# Fitting a minibinder's sheet against a DUF4406 helix

The starting design is a 78-residue minibinder that lays its β-sheet across a helix of its target, a DUF4406 domain-containing protein from Lentisphaerota.

Target sequence: MKKPLFSKKDIVYIAGPVRGIPKKNAPKFLAVEKFLVETYGCKVLNPVRITDPHVARCHKGRKGKALQREYARHDIDLVFKSTAIFMMSGWDPSVGATAEYYLSRWLMLKIVHEYQLVP

Starting binder: DSEKKEKLLEIAKKAAKEIIEKYEAKIVSVVAAPSGDIYKIILSAELPNGSELYIKIEYYKNAKKFKARIISIKKAKQ

Predicted structure:
Amino acid sequence: MKKPLFSKKDIVYIAGPVRGIPKKNAPKFLAVEKFLVETYGCKVLNPVRITDPHVARCHKGRKGKALQREYARHDIDLVFKSTAIFMMSGWDPSVGATAEYYLSRWLMLKIVHEYQLVP
Amino acid sequence: DSEKKEKLLEIAKKAAKEIIEKYEAKIVSVVAAPSGDIYKIILSAELPNGSELYIKIEYYKNAKKFKARIISIKKAKQ
């Protein structure tokens, strides 16, 4: 009997590379979200869909480090609200994704890597 | 395994070929996993105007057939 990687009870945060990729890799983050919902029926906390609009609205005009800290603070809050984290391929060099990965380990979340989708 | 990923990418490209050609889109990413007898695949692509196209593909391994449909289009900002 094969266990699914996620269940309908999971709340999954998506982590992955952002910098140096067109559109901050948003198309991949959104494709992953649609995939997880379609495949497992889980809830998804997607920083591209949630954090980006929130920060744009609430921190209009902020730049540099101050802006980066607001993105980070909000994304970390999403990780705290999650039961699991999904690590997209290519996350290793990303400082933000690495921080979220180790936070998830500290919080004892279920951790699933993209390569596990196709064992 | 990179071999399985490459095979799934080729399946996704084949399954989405007509849609990609119709919209003159460029494939951006693919995510897939097995679900019973099927591979469930989400493919994202970019239209010439920058809009993002999302295609769901179901590949039926036993029948070696696939279905593909557009599940959303995210319009480029003006």

In the middle of the interface, the binder's V31, I42 and Y54 cover a largely nonpolar target patch made of L30, A31, F35 and the stalk of K34. To either side lie salt bridges, from binder E46 and E52 to target K23 and from binder K56 to target E38. The binder's first helix reaches the target's C-terminal tail.

Every structure here, and every gain, loss or tie, is a computational estimate rather than a measurement. Each round edits the best design so far, called the parent.

## Round 1: K40R

Problem: Binder K40, on strand 2, rests against target T39. What happens when it becomes arginine?

Solution: The variant ties with the parent in silico, so the parent stays. R40 rests on T39 too, and binder K74 picks up target L30. One long, positive side chain seems to serve as well as the other here.

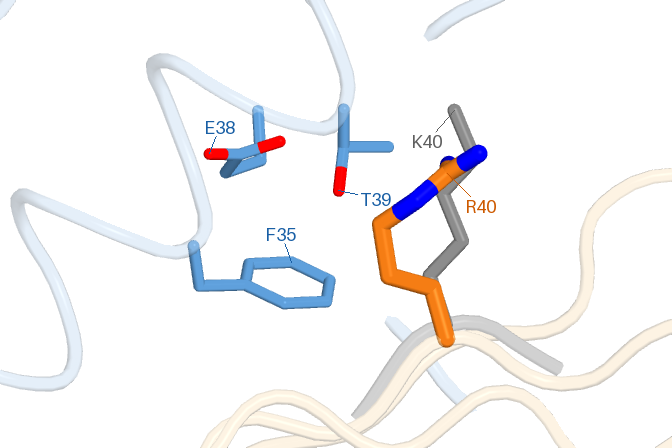
K40R beside target F35, E38 and T39, with the old side chain gray, the new one orange and target residues blue. Only one of the repeated predictions is pictured each time, with dashes for its possible hydrogen bonds; the description keeps to bonds found in a majority of the models.

## Round 2: S72P

Problem: Binder S72, on strand 4, only grazes target K34. How does proline fare in its place?

Solution: It makes a poorer predicted binder and is dropped. The complex has no reliable pose. Proline lacks a backbone NH and restricts the chain's angles, so it may distort the strand.

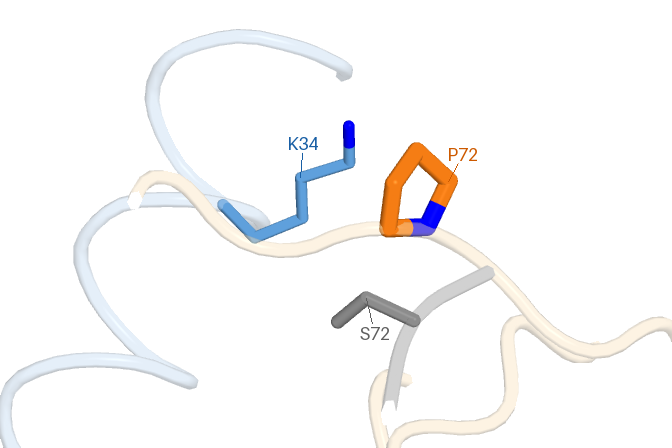
S72P near target K34.

## Round 3: K40Q+Y54E

Problem: Binder K40 touches target T39, while Y54 on strand 3 lies over target L30, A31 and K34. What do glutamine and glutamate do at these respective sites?

Solution: The pair underperforms badly in silico, and its placement is uncertain. Trading an aromatic ring for a charge over a nonpolar patch is a plausible cause, though K40Q may contribute.

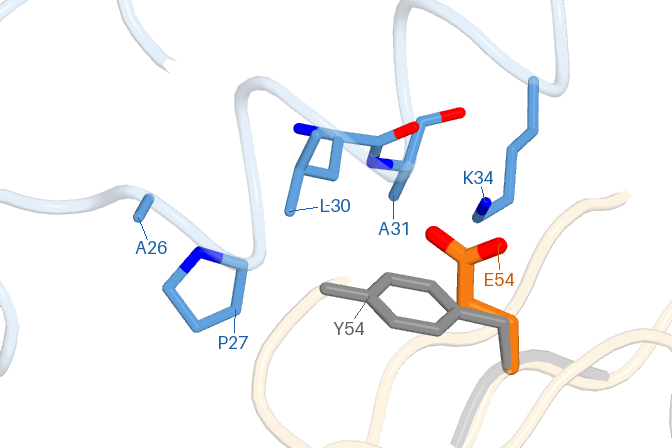
Y54E, laid onto the earlier design's pose, with target P27, L30, A31 and K34.

## Round 4: L8A+E52K

Problem: Binder L8, in helix 1, contacts target V118. Binder E52, on strand 3, pairs with target K23 and leans on P27. What follows from shortening the first and reversing the charge of the second?

Solution: This is a much poorer predicted binder, with no dependable pose. K52 would put a positive charge beside target K23, and A8 offers less nonpolar surface. Either could be responsible.

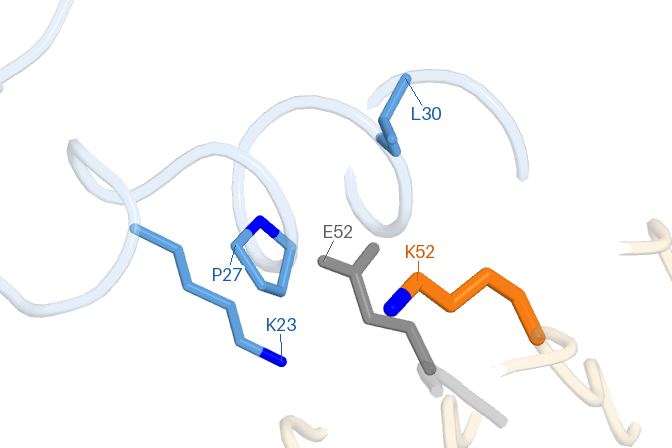
E52K with target K23, P27 and L30.

## Round 5: I42V+I73E

Problem: Binder I42, on strand 2, sits against target A31, K34 and F35, while I73 on strand 4 has no lasting contact with the target. How do a smaller residue at 42 and an acid at 73 compare?

Solution: Together they outperform the parent in silico, and both are carried forward. V42 reaches the same target residues, and E73 stays out of the interface. Valine may fit the helix more comfortably, but the contacts neither explain the gain nor assign it to one edit.

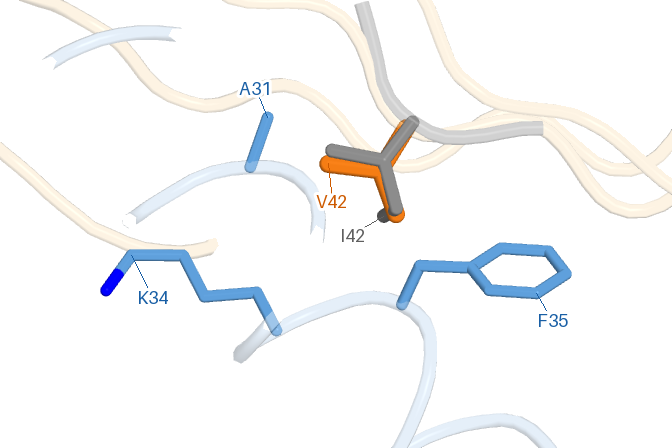
I42V against target A31, K34 and F35.

## Round 6: Y54F

Problem: In the new parent, binder Y54 covers target P27, L30, A31 and K34. Does its hydroxyl matter?

Solution: The phenylalanine variant is a poorer predicted binder, so tyrosine stays. F54 keeps L30, A31 and K34 but loses P27. Binder G50 also loses its backbone hydrogen bond to target K23, while binder P34 meets target P119. The hydroxyl may help seat the K23 end of the interface.

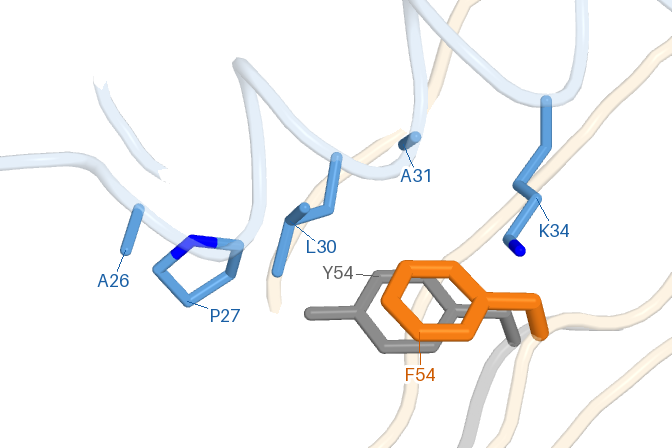
Y54F with target P27, L30, A31 and K34.

## Round 7: E46T+I71A

Problem: Binder E46, on strand 2, forms a salt bridge with target K23, and I71 on strand 4 lies along target K34. What if both are shortened?

Solution: The variant falls far behind the parent in silico and has no trustworthy pose. Threonine cannot supply the charge, and alanine covers less of the lysine's stalk, so both losses may count.

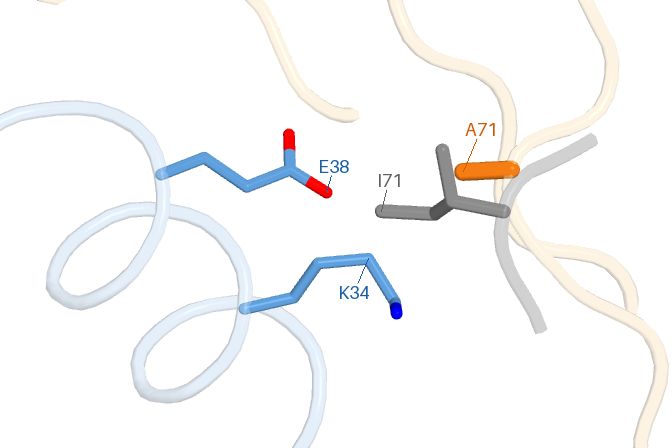
I71A near target K34 and E38.

## Round 8: A32I+V42I

Problem: Binder A32, on strand 1, brushes target F35, L117 and V118, while V42 contacts target A31, K34 and F35. What does isoleucine at both positions do?

Solution: The result is a far poorer predicted binder that cannot be placed with confidence. The starting design accommodates I42, so crowding at 32 is a reasonable suspect, although A32I is not tested alone.

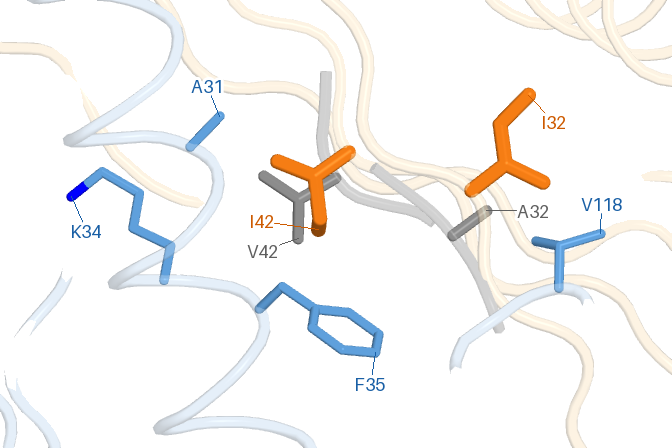
A32I+V42I with target A31, K34, F35 and V118.

## Round 9: S44T

Problem: Binder S44, on strand 2, touches target P27. What does an extra methyl group change?

Solution: S44T underperforms in silico and is set aside. T44 keeps the contact and adds a hydrogen bond to the backbone of P27, but binder V28 loses its own contact with that proline. The branched side chain may displace neighboring packing, at a cost the new bond does not repay.

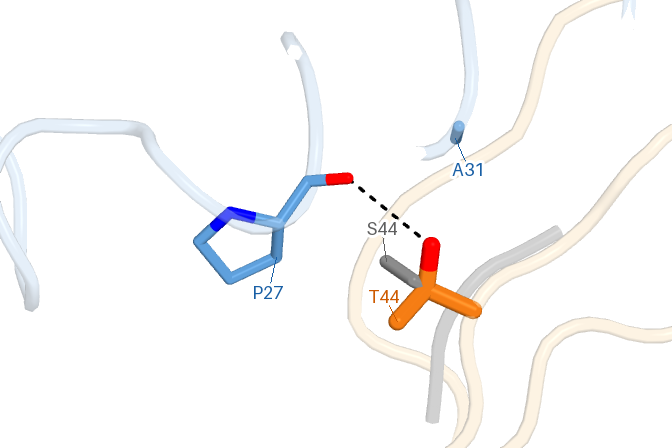
S44T beside target P27 and A31.

## Round 10: E52L+K56Y

Problem: On strand 3, binder E52 pairs with target K23 and touches P27, while K56 pairs with target E38. How do uncharged replacements compare?

Solution: They give a much poorer predicted binder. L52 still touches P27 and Y56 lies against E38, but neither can form a salt bridge. Lost charge pairing is a likely factor, as is the bulk of tyrosine, and the two edits cannot be separated.

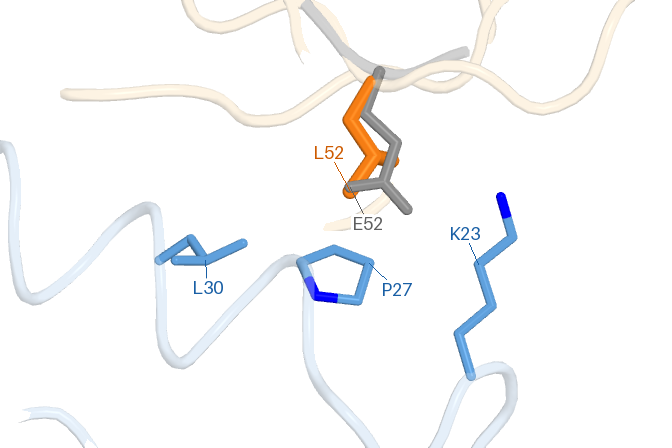
E52L with target K23, P27 and L30.

## Round 11: S29A+A33G

Problem: On strand 1, binder S29 contacts target K28, and A33 contacts target F35 and L117. What comes of trimming both?

Solution: The pair underperforms by a wide margin in silico, leaving no reliable pose. Alanine removes a hydroxyl that could bond to the target, and glycine adds flexibility, but this round cannot tell which matters.

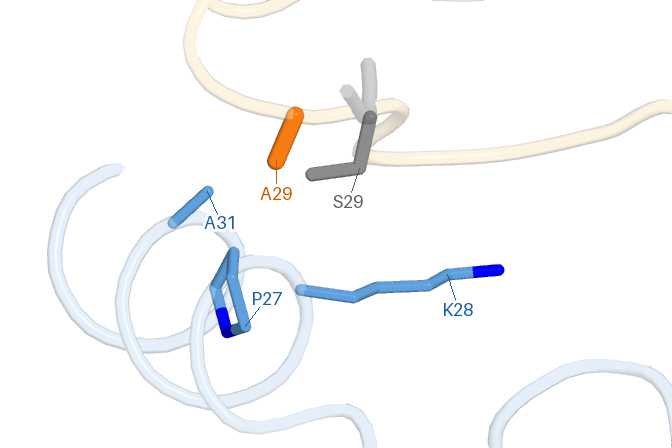
S29A near target P27, K28 and A31.

## Round 12: K40R+S72P

Problem: Binder K40 still touches target T39, and S72 skims target K34. How do these previously tried edits behave together on the current parent?

Solution: The combination is a far poorer predicted binder. R40 stays on T39, while P72 makes no persistent target contact. Since K40R alone was neutral and S72P alone was unfavorable, proline is the likelier cause.

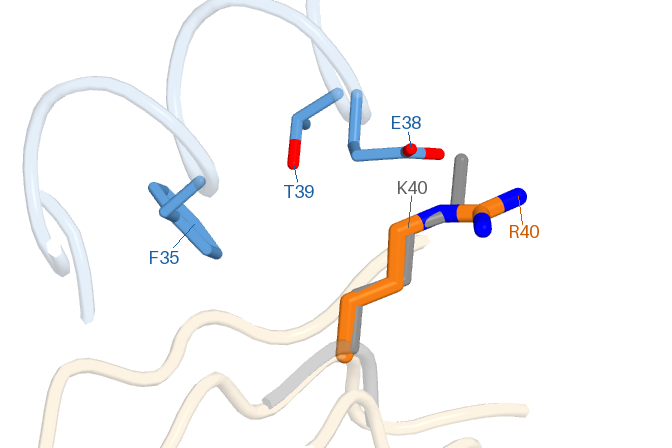
K40R with target F35, E38 and T39.

## Round 13: L8Q

Problem: Binder L8 meets V118 in the target's tail. What does a polar side chain of similar size do there?

Solution: It underperforms in silico, so leucine remains. Q8 makes only glancing contact with V118. An amide is probably a poorer partner for valine, and it may also disturb the packing of the binder's own helix.

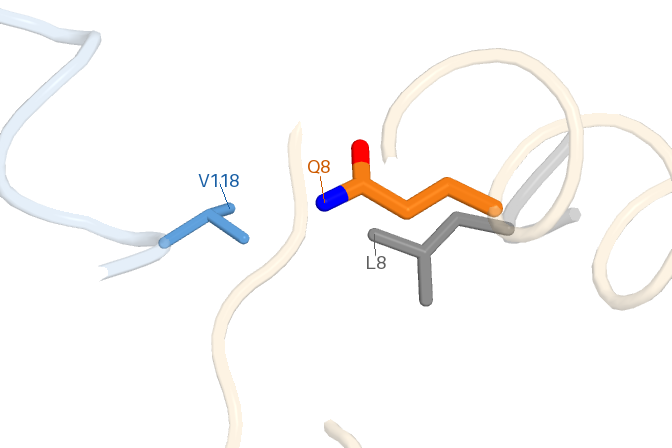
L8Q near target V118.

## Round 14: A33G+K56T

Problem: Binder A33 lies against target F35 and L117, and K56 forms its salt bridge with target E38. What happens when both shrink?

Solution: The variant is a better predicted binder and becomes the parent. G33 and T56 only brush their old partners, and the contacts rearrange. Binder V30 gains a backbone hydrogen bond to target K28, and binder S35 touches and hydrogen-bonds to target T39. Binder L8, V42 and E52 let go of target V118, K34 and P27, respectively.

Smaller side chains may let the sheet settle differently, though neither edit can take sole credit. In hindsight, glycine at 33 and loss of the K56 salt bridge are both tolerable, shifting suspicion toward S29A in round 11 and toward E52L or the tyrosine's bulk in round 10.

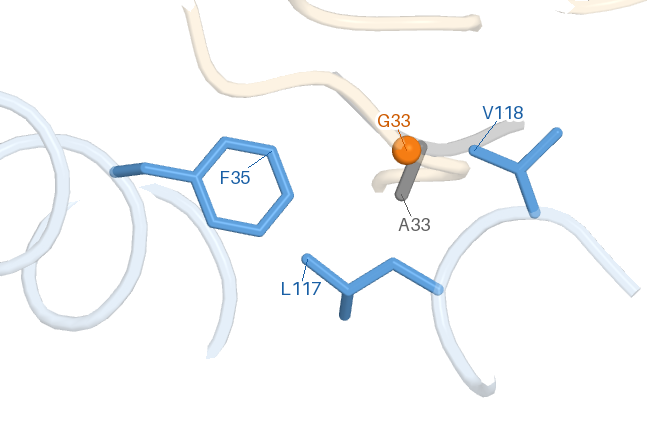
A33G with target F35, L117 and V118.

## Round 15: S29E+E46W

Problem: Binder S29 touches target K28, and E46 pairs with target K23. How do glutamate at 29 and tryptophan at 46 fare?

Solution: They make a much poorer predicted binder, with an uncertain pose. Glutamate might seem to suit K28, but it may be too large for the site, while tryptophan gives up the salt bridge to K23. Either edit could account for the drop.

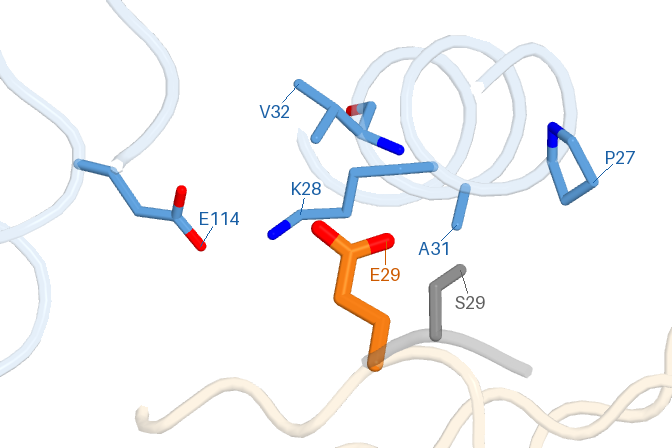
S29E, laid onto the earlier design's pose, with target P27, K28, A31, V32 and E114.

## Round 16: K5I

Problem: Binder K5, in helix 1, has no regular contact with the target. Does isoleucine there make a difference?

Solution: The variant is level with the parent in silico and is not kept. I5 also stays clear of the target, which probably explains the tie. Binder S35 loses its hydrogen bond to target T39, with no evident cost.

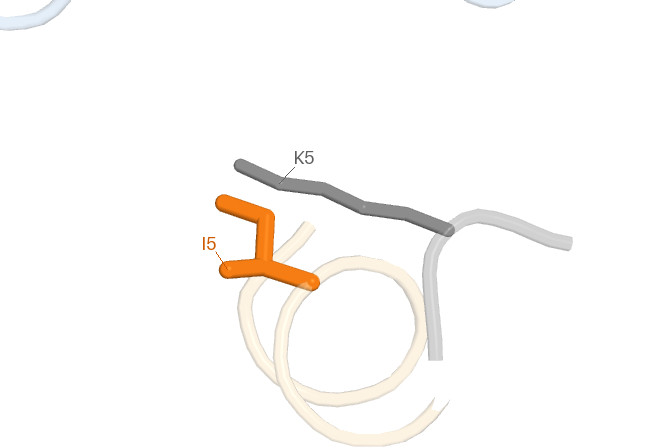
K5I, with the old binder laid onto the new pose and no target residue near enough to draw.

## Round 17: K40R

Problem: In the current parent, binder K40 lies against target F35 and E38 and forms a salt bridge with E38. What does arginine do in this setting?

Solution: Here K40R outperforms the parent in silico and is kept. R40 retains those contacts and adds a hydrogen bond to target T39. Binder S29 bonds to the backbone of target P27 and binder V42 regains target K34, while binder V30 loses its bond to target K28.

Arginine's broad guanidinium group can engage E38 and T39 together. That opportunity seems to depend on the rearranged interface, since position 40 touched only T39 in rounds 1 and 12.

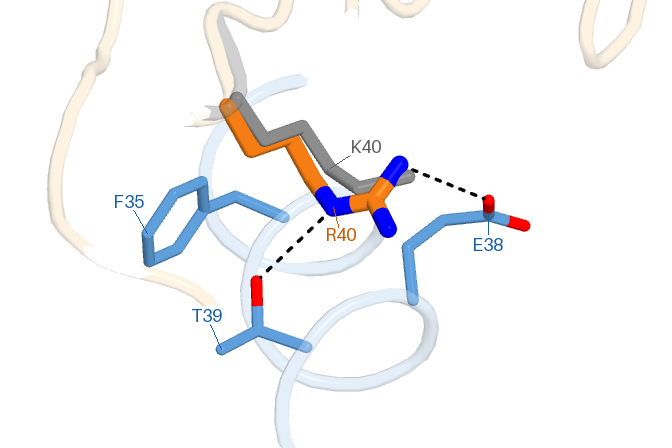
K40R alongside target F35, E38 and T39.

## The final design

The best design carries A33G+K40R+I42V+K56T+I73E. It is a far better predicted binder than the starting design, and its modelled interface is confident.

Final binder: DSEKKEKLLEIAKKAAKEIIEKYEAKIVSVVAGPSGDIYRIVLSAELPNGSELYITIEYYKNAKKFKARIISEKKAKQ

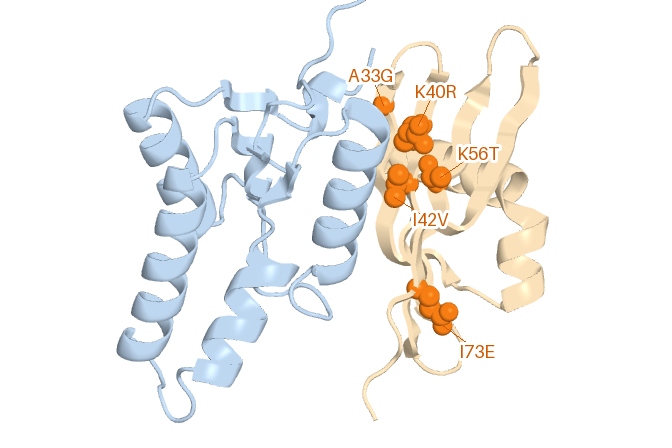
The whole final complex, with the target pale blue, the binder pale orange and side chains that differ from the start as orange spheres.

## What this target wants from a binder

The predictions favor compact nonpolar side chains over the middle of the target helix. Binder V31 and V42 cover the area around target A31 and F35, Y54 spans target L30, A31 and K34, and I71 lies along K34. Tyrosine is preferred to phenylalanine at 54.

Near target P27 and K28, they favor binder V28 and small serines at 29 and 44, with S29 bonding to the target's backbone.

At the charged ends, the models favor glutamates at binder 46 and 52 for target K23, and arginine at 40 for target E38 and T39, in a design that also has G33 and T56. Binder R69 pairs with E38 as well, and S35 bonds to T39. Binder E58 sits near the like-charged E38, a possible repulsion that remains untested.

The predictions argue against proline at binder 72, where serine ends up hydrogen-bonding to target K34, and against glutamine at 8 or threonine at 44. On the less direct evidence of paired edits, they also discourage bulk at 32 or 56, an acid at 54, replacing S29, and removing either glutamate that faces target K23.